# Fitting a minibinder to a bacterial cytochrome c

Our target is a cytochrome c from Gimesia chilikensis, possibly one domain of the protein: MPVEPDMHEFMEYVFQPTYKRLKHSIATEPENRKAWKSIKSDALILAEGGNLLLLHEPKDNGTSWNTHSVNVRKEGGLLYKAAKARDFKVARKHYEAMLKNCNACHQDFADGEHQLAP

We start from this 68-residue minibinder: MSYLEWLESAFEKLAEAVKAGDKKGKIKWLKRFFSRAKKVLPQADDEHPENEPKVVELIKKVGEVLFN

A model of the two together, with the target as the first chain:
């Protein structure tokens, strides 16, 4: 099913650039405070983005939409907390779980397009 | 102008663009809002922790403007 135009713009201009920076920042254990702050801020933006998705439930399969949006918010928040604690193992765990929910949503609502590699 | 005021000005410009039906302005200020948020959030962590919940509130308002 095609994504609503404002949702497509949000994904393209907000989620995608934030994900790309986060992927780079969390690829290896951050060496400095600035790198951890970058991870923390990107996690917050993605988690709050998950919250915004809940406001725009589609007509069909709203349960899947809501389940994955809630989980993106939840896992993004846990990633935020792990980054604040500078706990790389936990941060990596929640980053991967968050992306799993992004990808499940893309499978259900975007024909599997836009799969995000951790 | 403070980092928070700088972010708030981008939100106001976004809201104005949406109200005016200005599609180019909407995209411009959506990009700028989140670019600015990425700068404000680290500064809040260090120096102005009270700003983090205000940034969260502004992000929610962006959603209300775009999707309502």
């Amino acid at each position: 099913m095609p994504v609503e135009p404002d949702m497509h713009e949000f994904m393209e201009y907000v989620f995608q650039p934030t994900y790309k920076r986060l992927k780079h920042s969390i690829a290896t254990e951050p060496e400095n405070r600035k790198a951890w702050k970058s991870i923390k801020s990107d996690a917050l933006i993605l988690a709050e983005g998950g919250n915004l998705l809940l406001l725009h439930e589609p007509k069909d399969n709203g349960t899947s939409w809501n389940t994955h949006s809630v989980n993106v918010r939840k896992e993004g928040g846990l990633l935020y907390k792990a980054a604040k604690a500078r706990d790389f193992k936990v941060a990596r765990k929640h980053y991967e779980a968050m992306l799993k929910n992004c990808n499940a949503c893309h499978q259900d609502f975007a024909d599997g397009e836009h799969q995000l590699a951790p | 102008m403070s980092y928070l005021e700088w972010l708030e000005s981008a939100f106001e410009k976004l809201a104005e663009a949406v109200k005016a039906g200005d599609k180019k302005g909407k995209i411009k200020w959506l990009k700028r809002f989140f670019s600015r948020a990425k700068k404000v959030l680290p500064q809040a962590d260090d120096e102005h922790p009270e700003n983090e919940p205000k940034v969260v509130e502004l992000i929610k308002k962006v959603g209300e403007v775009l999707f309502n």

The site is mostly helical. The target's F10, Y13, V14, L44 and I45 offer hydrophobic surface, with acidic D6 and E9 toward one end and basic R33, K37 and K40 toward the other. The binder meets it with helices 2 and 3.

Every structure and outcome here is a model's prediction, and none is a laboratory measurement. Each trial alters the incumbent, our best design so far. Changed residues always belong to the binder, and their contact partners to the target.

## Trial 1: F34V+V56Y

On helix 2, F34 lies against the target's F10, V14 and I45. On helix 3, V56 meets L44 and E48.

Predicted affinity falls, and the starting design stays. The model cannot place the variant reliably. Valine probably leaves a hollow where the ring sat, though the tyrosine may share the blame.

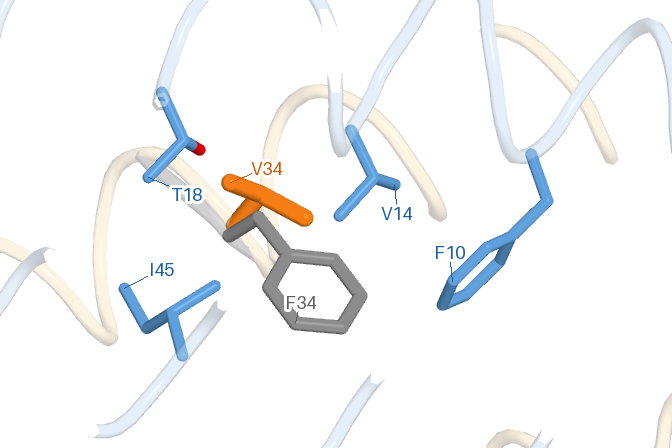
F34V laid onto the earlier pose near F10, V14 and I45, with the old side chain gray, the new one orange and target residues blue. Throughout, dashed lines are the polar contacts of just the one model drawn; some don't hold up in repeat predictions, and the text doesn't count them.

## Trial 2: V56I+L66N

Again we change V56, beside L44 and E48, now along with helix 3's L66, which touches F10.

This variant ranks worse and has no dependable pose. Isoleucine is a modest step from valine, so my suspicion falls on putting polar asparagine against an aromatic ring.

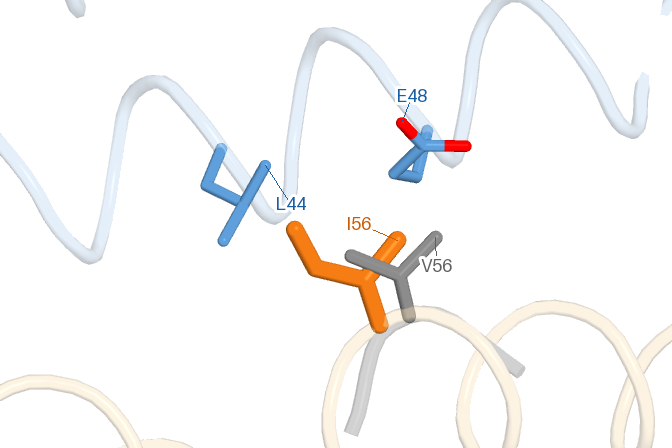
V56I laid onto the earlier pose, beside the target's L44 and E48.

## Trial 3: D45N+V56A

D45, on helix 2, forms a salt bridge with K40, while V56 covers L44 and E48.

By the model, the variant is less likely to bind, and its placement is uncertain. Removing a charge or trimming a hydrophobic contact could each explain that.

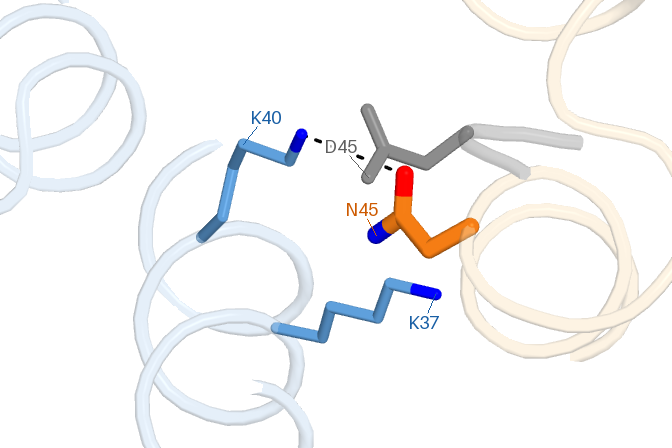
D45N with the target's K37 and K40.

## Trial 4: K31Q+K38Q

Both lysines sit on helix 2. K31 rests on Y13; K38 hydrogen-bonds to T18 and lies against T18, R21 and I45.

The ranking hardly moves, so the incumbent stays. Q31 still reaches Y13. Q38 keeps R21 and I45, touches S41 and hydrogen-bonds to S38. Apparently a long, neutral polar side chain can stand in for either lysine.

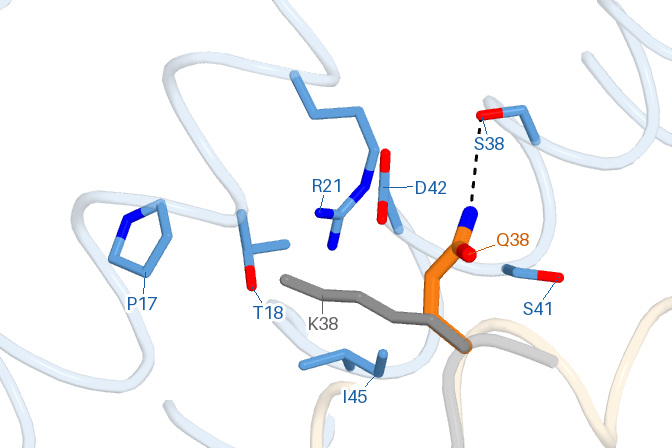
K38Q among the target's T18, R21, S38, S41 and I45.

## Trial 5: K23R+L66Y

K23, on helix 2, has no lasting contact with the target. L66 touches only F10.

Predicted affinity rises sharply, and we carry both changes forward. R23 forms a salt bridge with E9, which the binder's K26 gives up. Y66 lies against D6, E9 and F10 and hydrogen-bonds to E9. Both plausibly suit this patch: arginine answers its charge, while tyrosine offers a ring for F10 and a hydroxyl for polar neighbours.

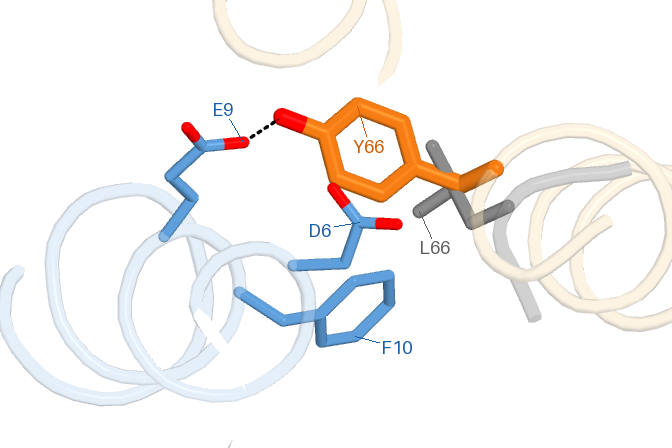
L66Y beside the target's D6, E9 and F10.

## Trial 6: K38F+Y66L

K38 contacts T18, R21 and I45, and Y66 spans D6, E9 and F10.

The variant ranks far worse, with no trustworthy pose. It surrenders tyrosine's hydrogen bond and puts a rigid ring in a largely polar spot. Either could be costly.

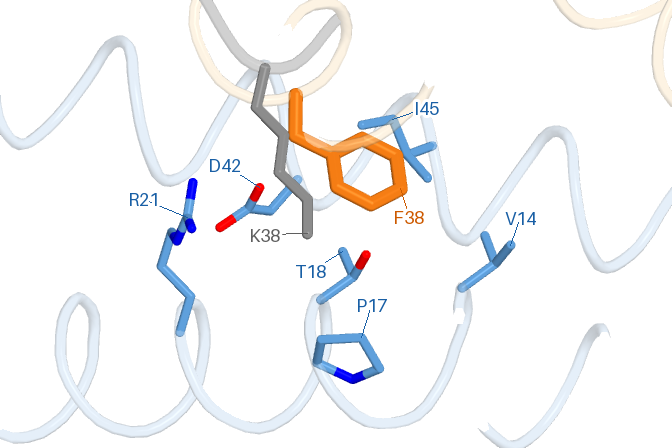
K38F laid onto the earlier pose, near the target's T18, R21 and I45.

## Trial 7: L30I+P42D

Along helix 2, L30 touches F10 and V14, and P42 touches K37.

Together these changes are expected to enhance affinity, and both join the incumbent. I30 retains only F10. The binder's D42 makes backbone hydrogen bonds with K37 and S41, plus another hydrogen bond to S41. Meanwhile, its K38 shifts from T18 and I45 toward the target's S38 and D42. Replacing proline may free the helix to make these polar contacts, but neither change is tested alone.

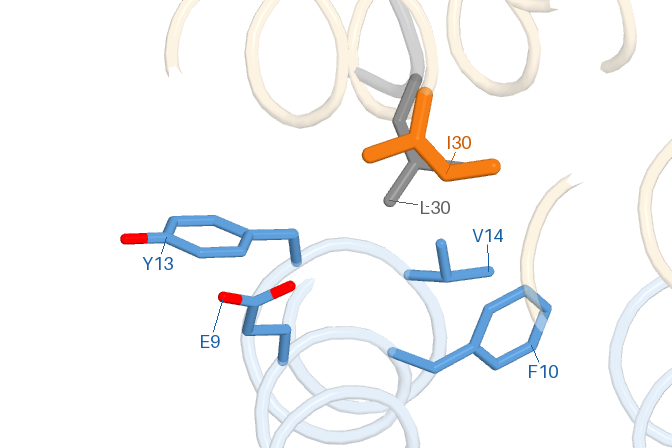
L30I with the target's E9, F10, Y13 and V14.

## Trial 8: G63A+Y66L

G63, on helix 3, only grazes L52 and H56. Y66 lies against D6 and F10 and hydrogen-bonds to E9.

We see a steep fall in predicted affinity. A63 now meets L52, but L66 holds only F10, and the binder's I30 loses that ring. Two costly trials now share Y66L, which points toward the missing tyrosine.

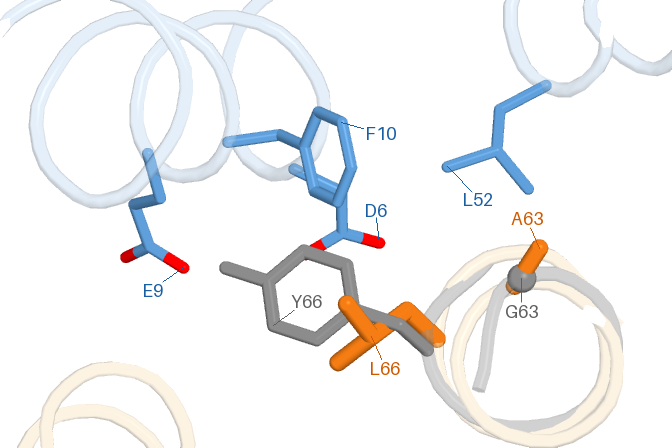
Y66L and G63A with the target's D6, E9, F10 and L52.

## Trial 9: K31F+D42V

K31 rests on Y13, and the binder's D42 hydrogen-bonds with K37 and S41.

Predicted affinity is essentially level, and we keep the incumbent. F31 reaches P17 as well as Y13, while V42 simply leans on K37. Extra packing may offset the lost hydrogen bonds, or neither may matter much.

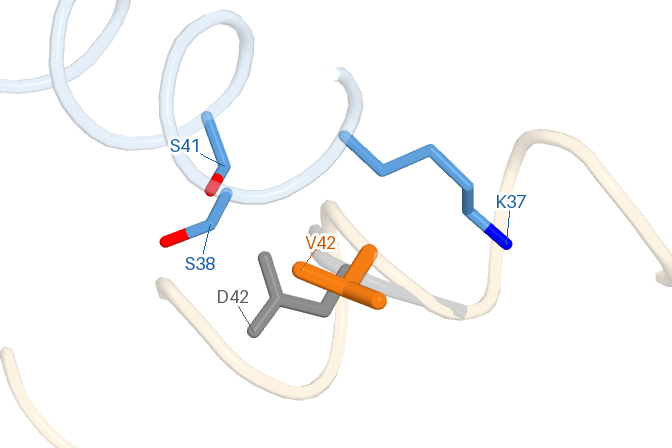
D42V near the target's K37, S38 and S41.

## Trial 10: K31W+D45E

Here K31, on Y13, changes together with D45, the salt-bridge partner of K40.

The model finds this design more likely to bind, so it becomes the incumbent. W31 lies against Y13; E45 keeps the bridge and adds contact with K37. The binder's Y66 also trades its bond to E9 for bonds to the backbone of D6 and F10. A broader ring and a longer acid could both help, and we cannot divide the credit.

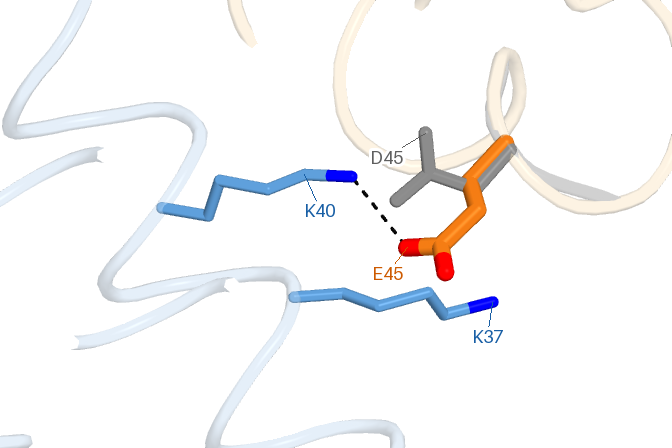
D45E with the target's K37 and K40.

## Trial 11: L41V+V56Y

L41, on helix 2, touches S41, L44 and I45. V56 contacts L44 and E48.

The variant ranks about the same and is set aside. V41 loses I45, which the binder's K38 picks up, and Y56 keeps valine's partners. There seems to be room for tyrosine, at least alongside the smaller V41.

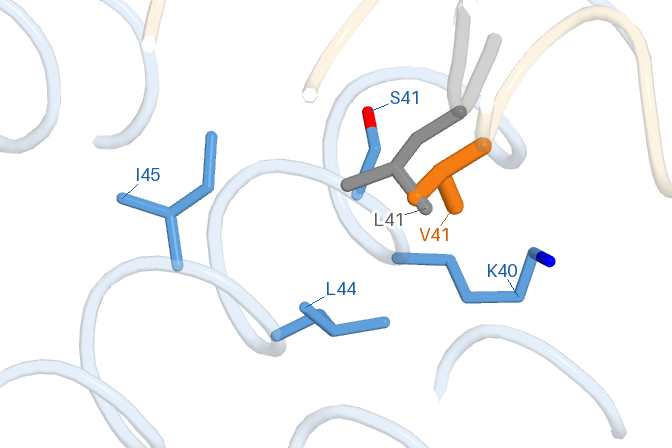
L41V beside the target's K40, S41, L44 and I45.

## Trial 12: K39D+V56Y

K39, on helix 2, makes no consistent target contact, while V56 meets L44 and E48.

This pair is expected to reduce affinity greatly, and no reliable pose emerges. The contacts do not explain why. Reversing the charge might disturb the binder itself, or Y56 might fit only when position 41 shrinks.

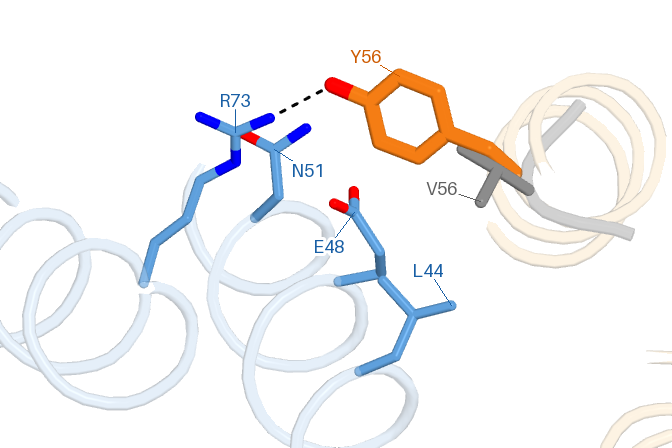
V56Y near the target's L44, E48, N51 and R73.

## Trial 13: W29Y+L41V

W29, also on helix 2, has no regular partner on the target. L41 covers S41, L44 and I45.

The prediction is little changed, and the incumbent stands. Y29 finds no partner either, and again the binder's K38 takes up I45 as V41 lets go. That compensation may be why the shorter side chain is tolerated.

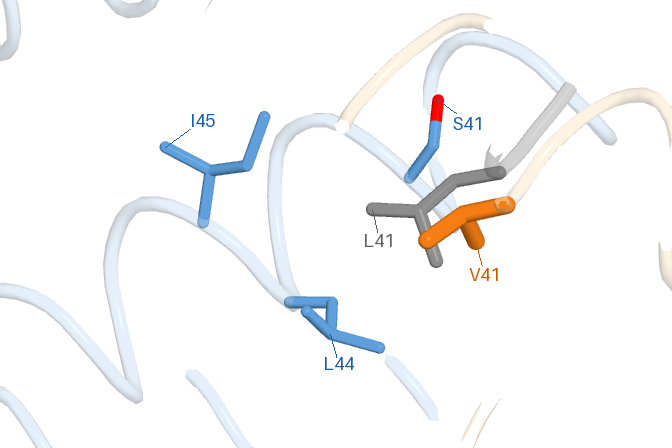
L41V with the target's S41, L44 and I45.

## Trial 14: E45D+Y66L

E45 touches K37 and pairs with K40. Y66 lies against D6 and F10 and hydrogen-bonds to their backbone.

Down goes predicted affinity, by a large margin. D45 preserves the salt bridge but loses K37, and L66 has no stable target contact. Y66L has now accompanied large losses with three different companion changes, making it the likeliest cause.

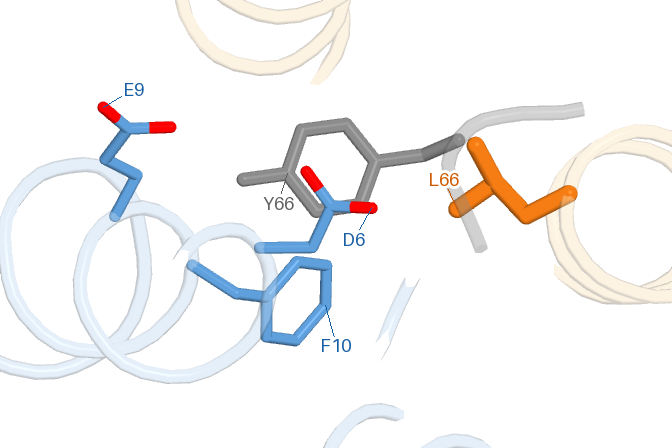
Y66L near the target's D6, E9 and F10.

## Trial 15: E52F+I59L

On helix 3, E52 lies against L44 and Y80 and hydrogen-bonds to Y80. I59 touches E48.

By the model, binding becomes much less likely, and the pose is unresolved. Phenylalanine cannot accept Y80's hydrogen bond, a plausible cost, though leucine's different shape may also matter.

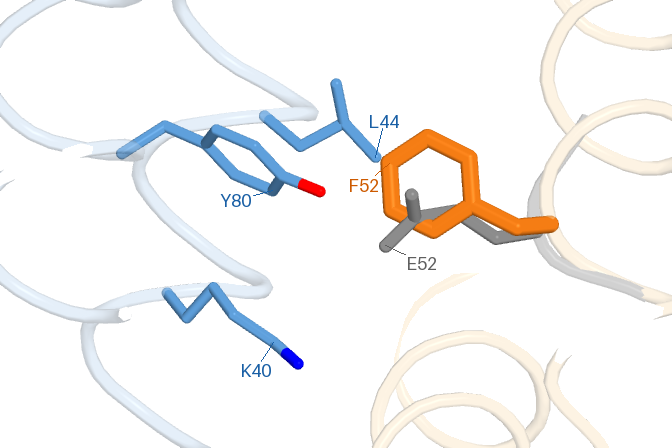
E52F laid onto the earlier pose, by the target's K40, L44 and Y80.

## Trial 16: K38N+F67Q

K38 hydrogen-bonds to S38 and forms a salt bridge with the target's D42, despite lying near positive R21. F67, on helix 3, nestles among D6, M7, F10 and H56.

The result ranks far worse, with no convincing placement. Since position 38 tolerated glutamine earlier, I suspect the loss of the F67 ring, although asparagine may also be too short.

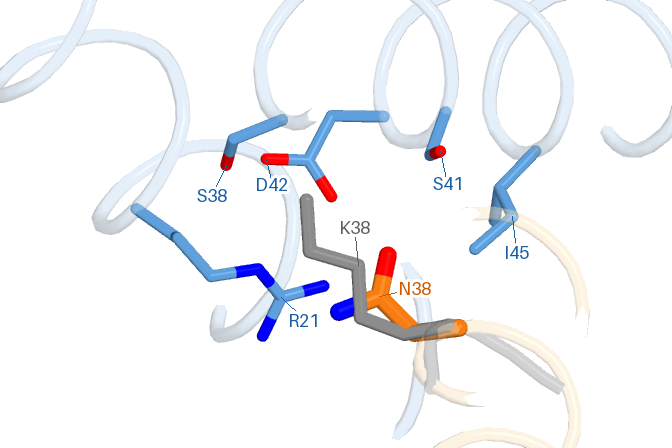
K38N laid onto the earlier pose, near the target's R21, S38 and D42.

## Trial 17: D46E+E52A

D46, on helix 2, forms salt bridges with R33 and K37. E52 meets L44 and hydrogen-bonds to Y80.

Predicted affinity drops heavily, and the model settles on no pose. Both replacements of E52 remove its hydrogen bond and accompany large losses, which suggests that bond matters. Still, lengthening D46 could upset its bridges.

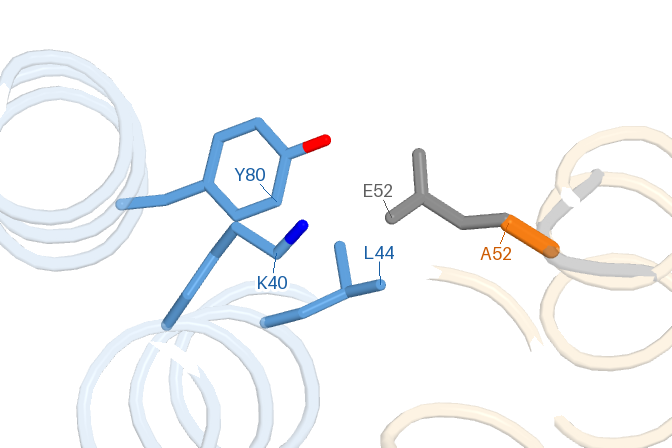
E52A laid onto the earlier pose, by the target's K40, L44 and Y80.

## What this target wants

The best design comes from trial 10 and carries K23R+L30I+K31W+P42D+D45E+L66Y. It ranks far better than the start, with a confidently predicted interface: MSYLEWLESAFEKLAEAVKAGDRKGKIKWIWRFFSRAKKVLDQAEDEHPENEPKVVELIKKVGEVYFN

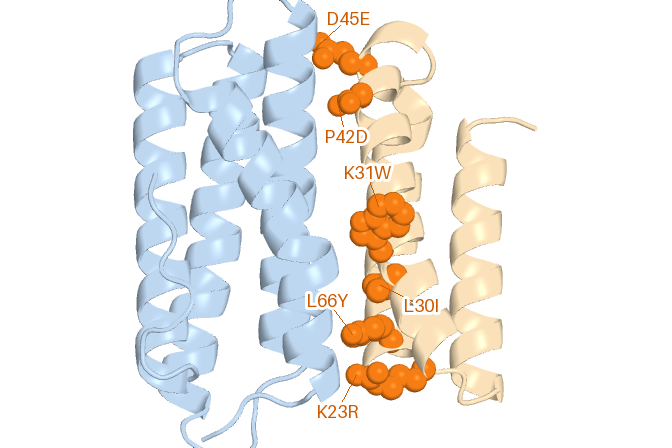
The final complex, with the target pale blue, the binder pale orange and side chains that differ from the start as orange spheres.

The predictions favor aromatic side chains around the target's F10. The best-supported is the binder's Y66, which combines packing with hydrogen bonding. F34 and F67 look worth keeping too, though each was changed only once, in a pair. Nearby, the binder's I30 touches F10, and I27 and W31 cover Y13. Hydrophobic L41 and V56 cover the target's L44, with some latitude in size.

Around that core, the model favors complementary charges: the binder's R23 and K26 facing the target's E9 and D6, and its E45 and D46 facing K40, K37 and R33. It also appears to favor a hydrogen-bond acceptor at position 52 for the target's Y80, and a long polar side chain at 38.

Above all, the predictions argue against going back to leucine at 66. More tentatively, they argue against replacing the rings at 34 and 67 with small or polar side chains, making 38 or 52 nonpolar, or making 39 acidic.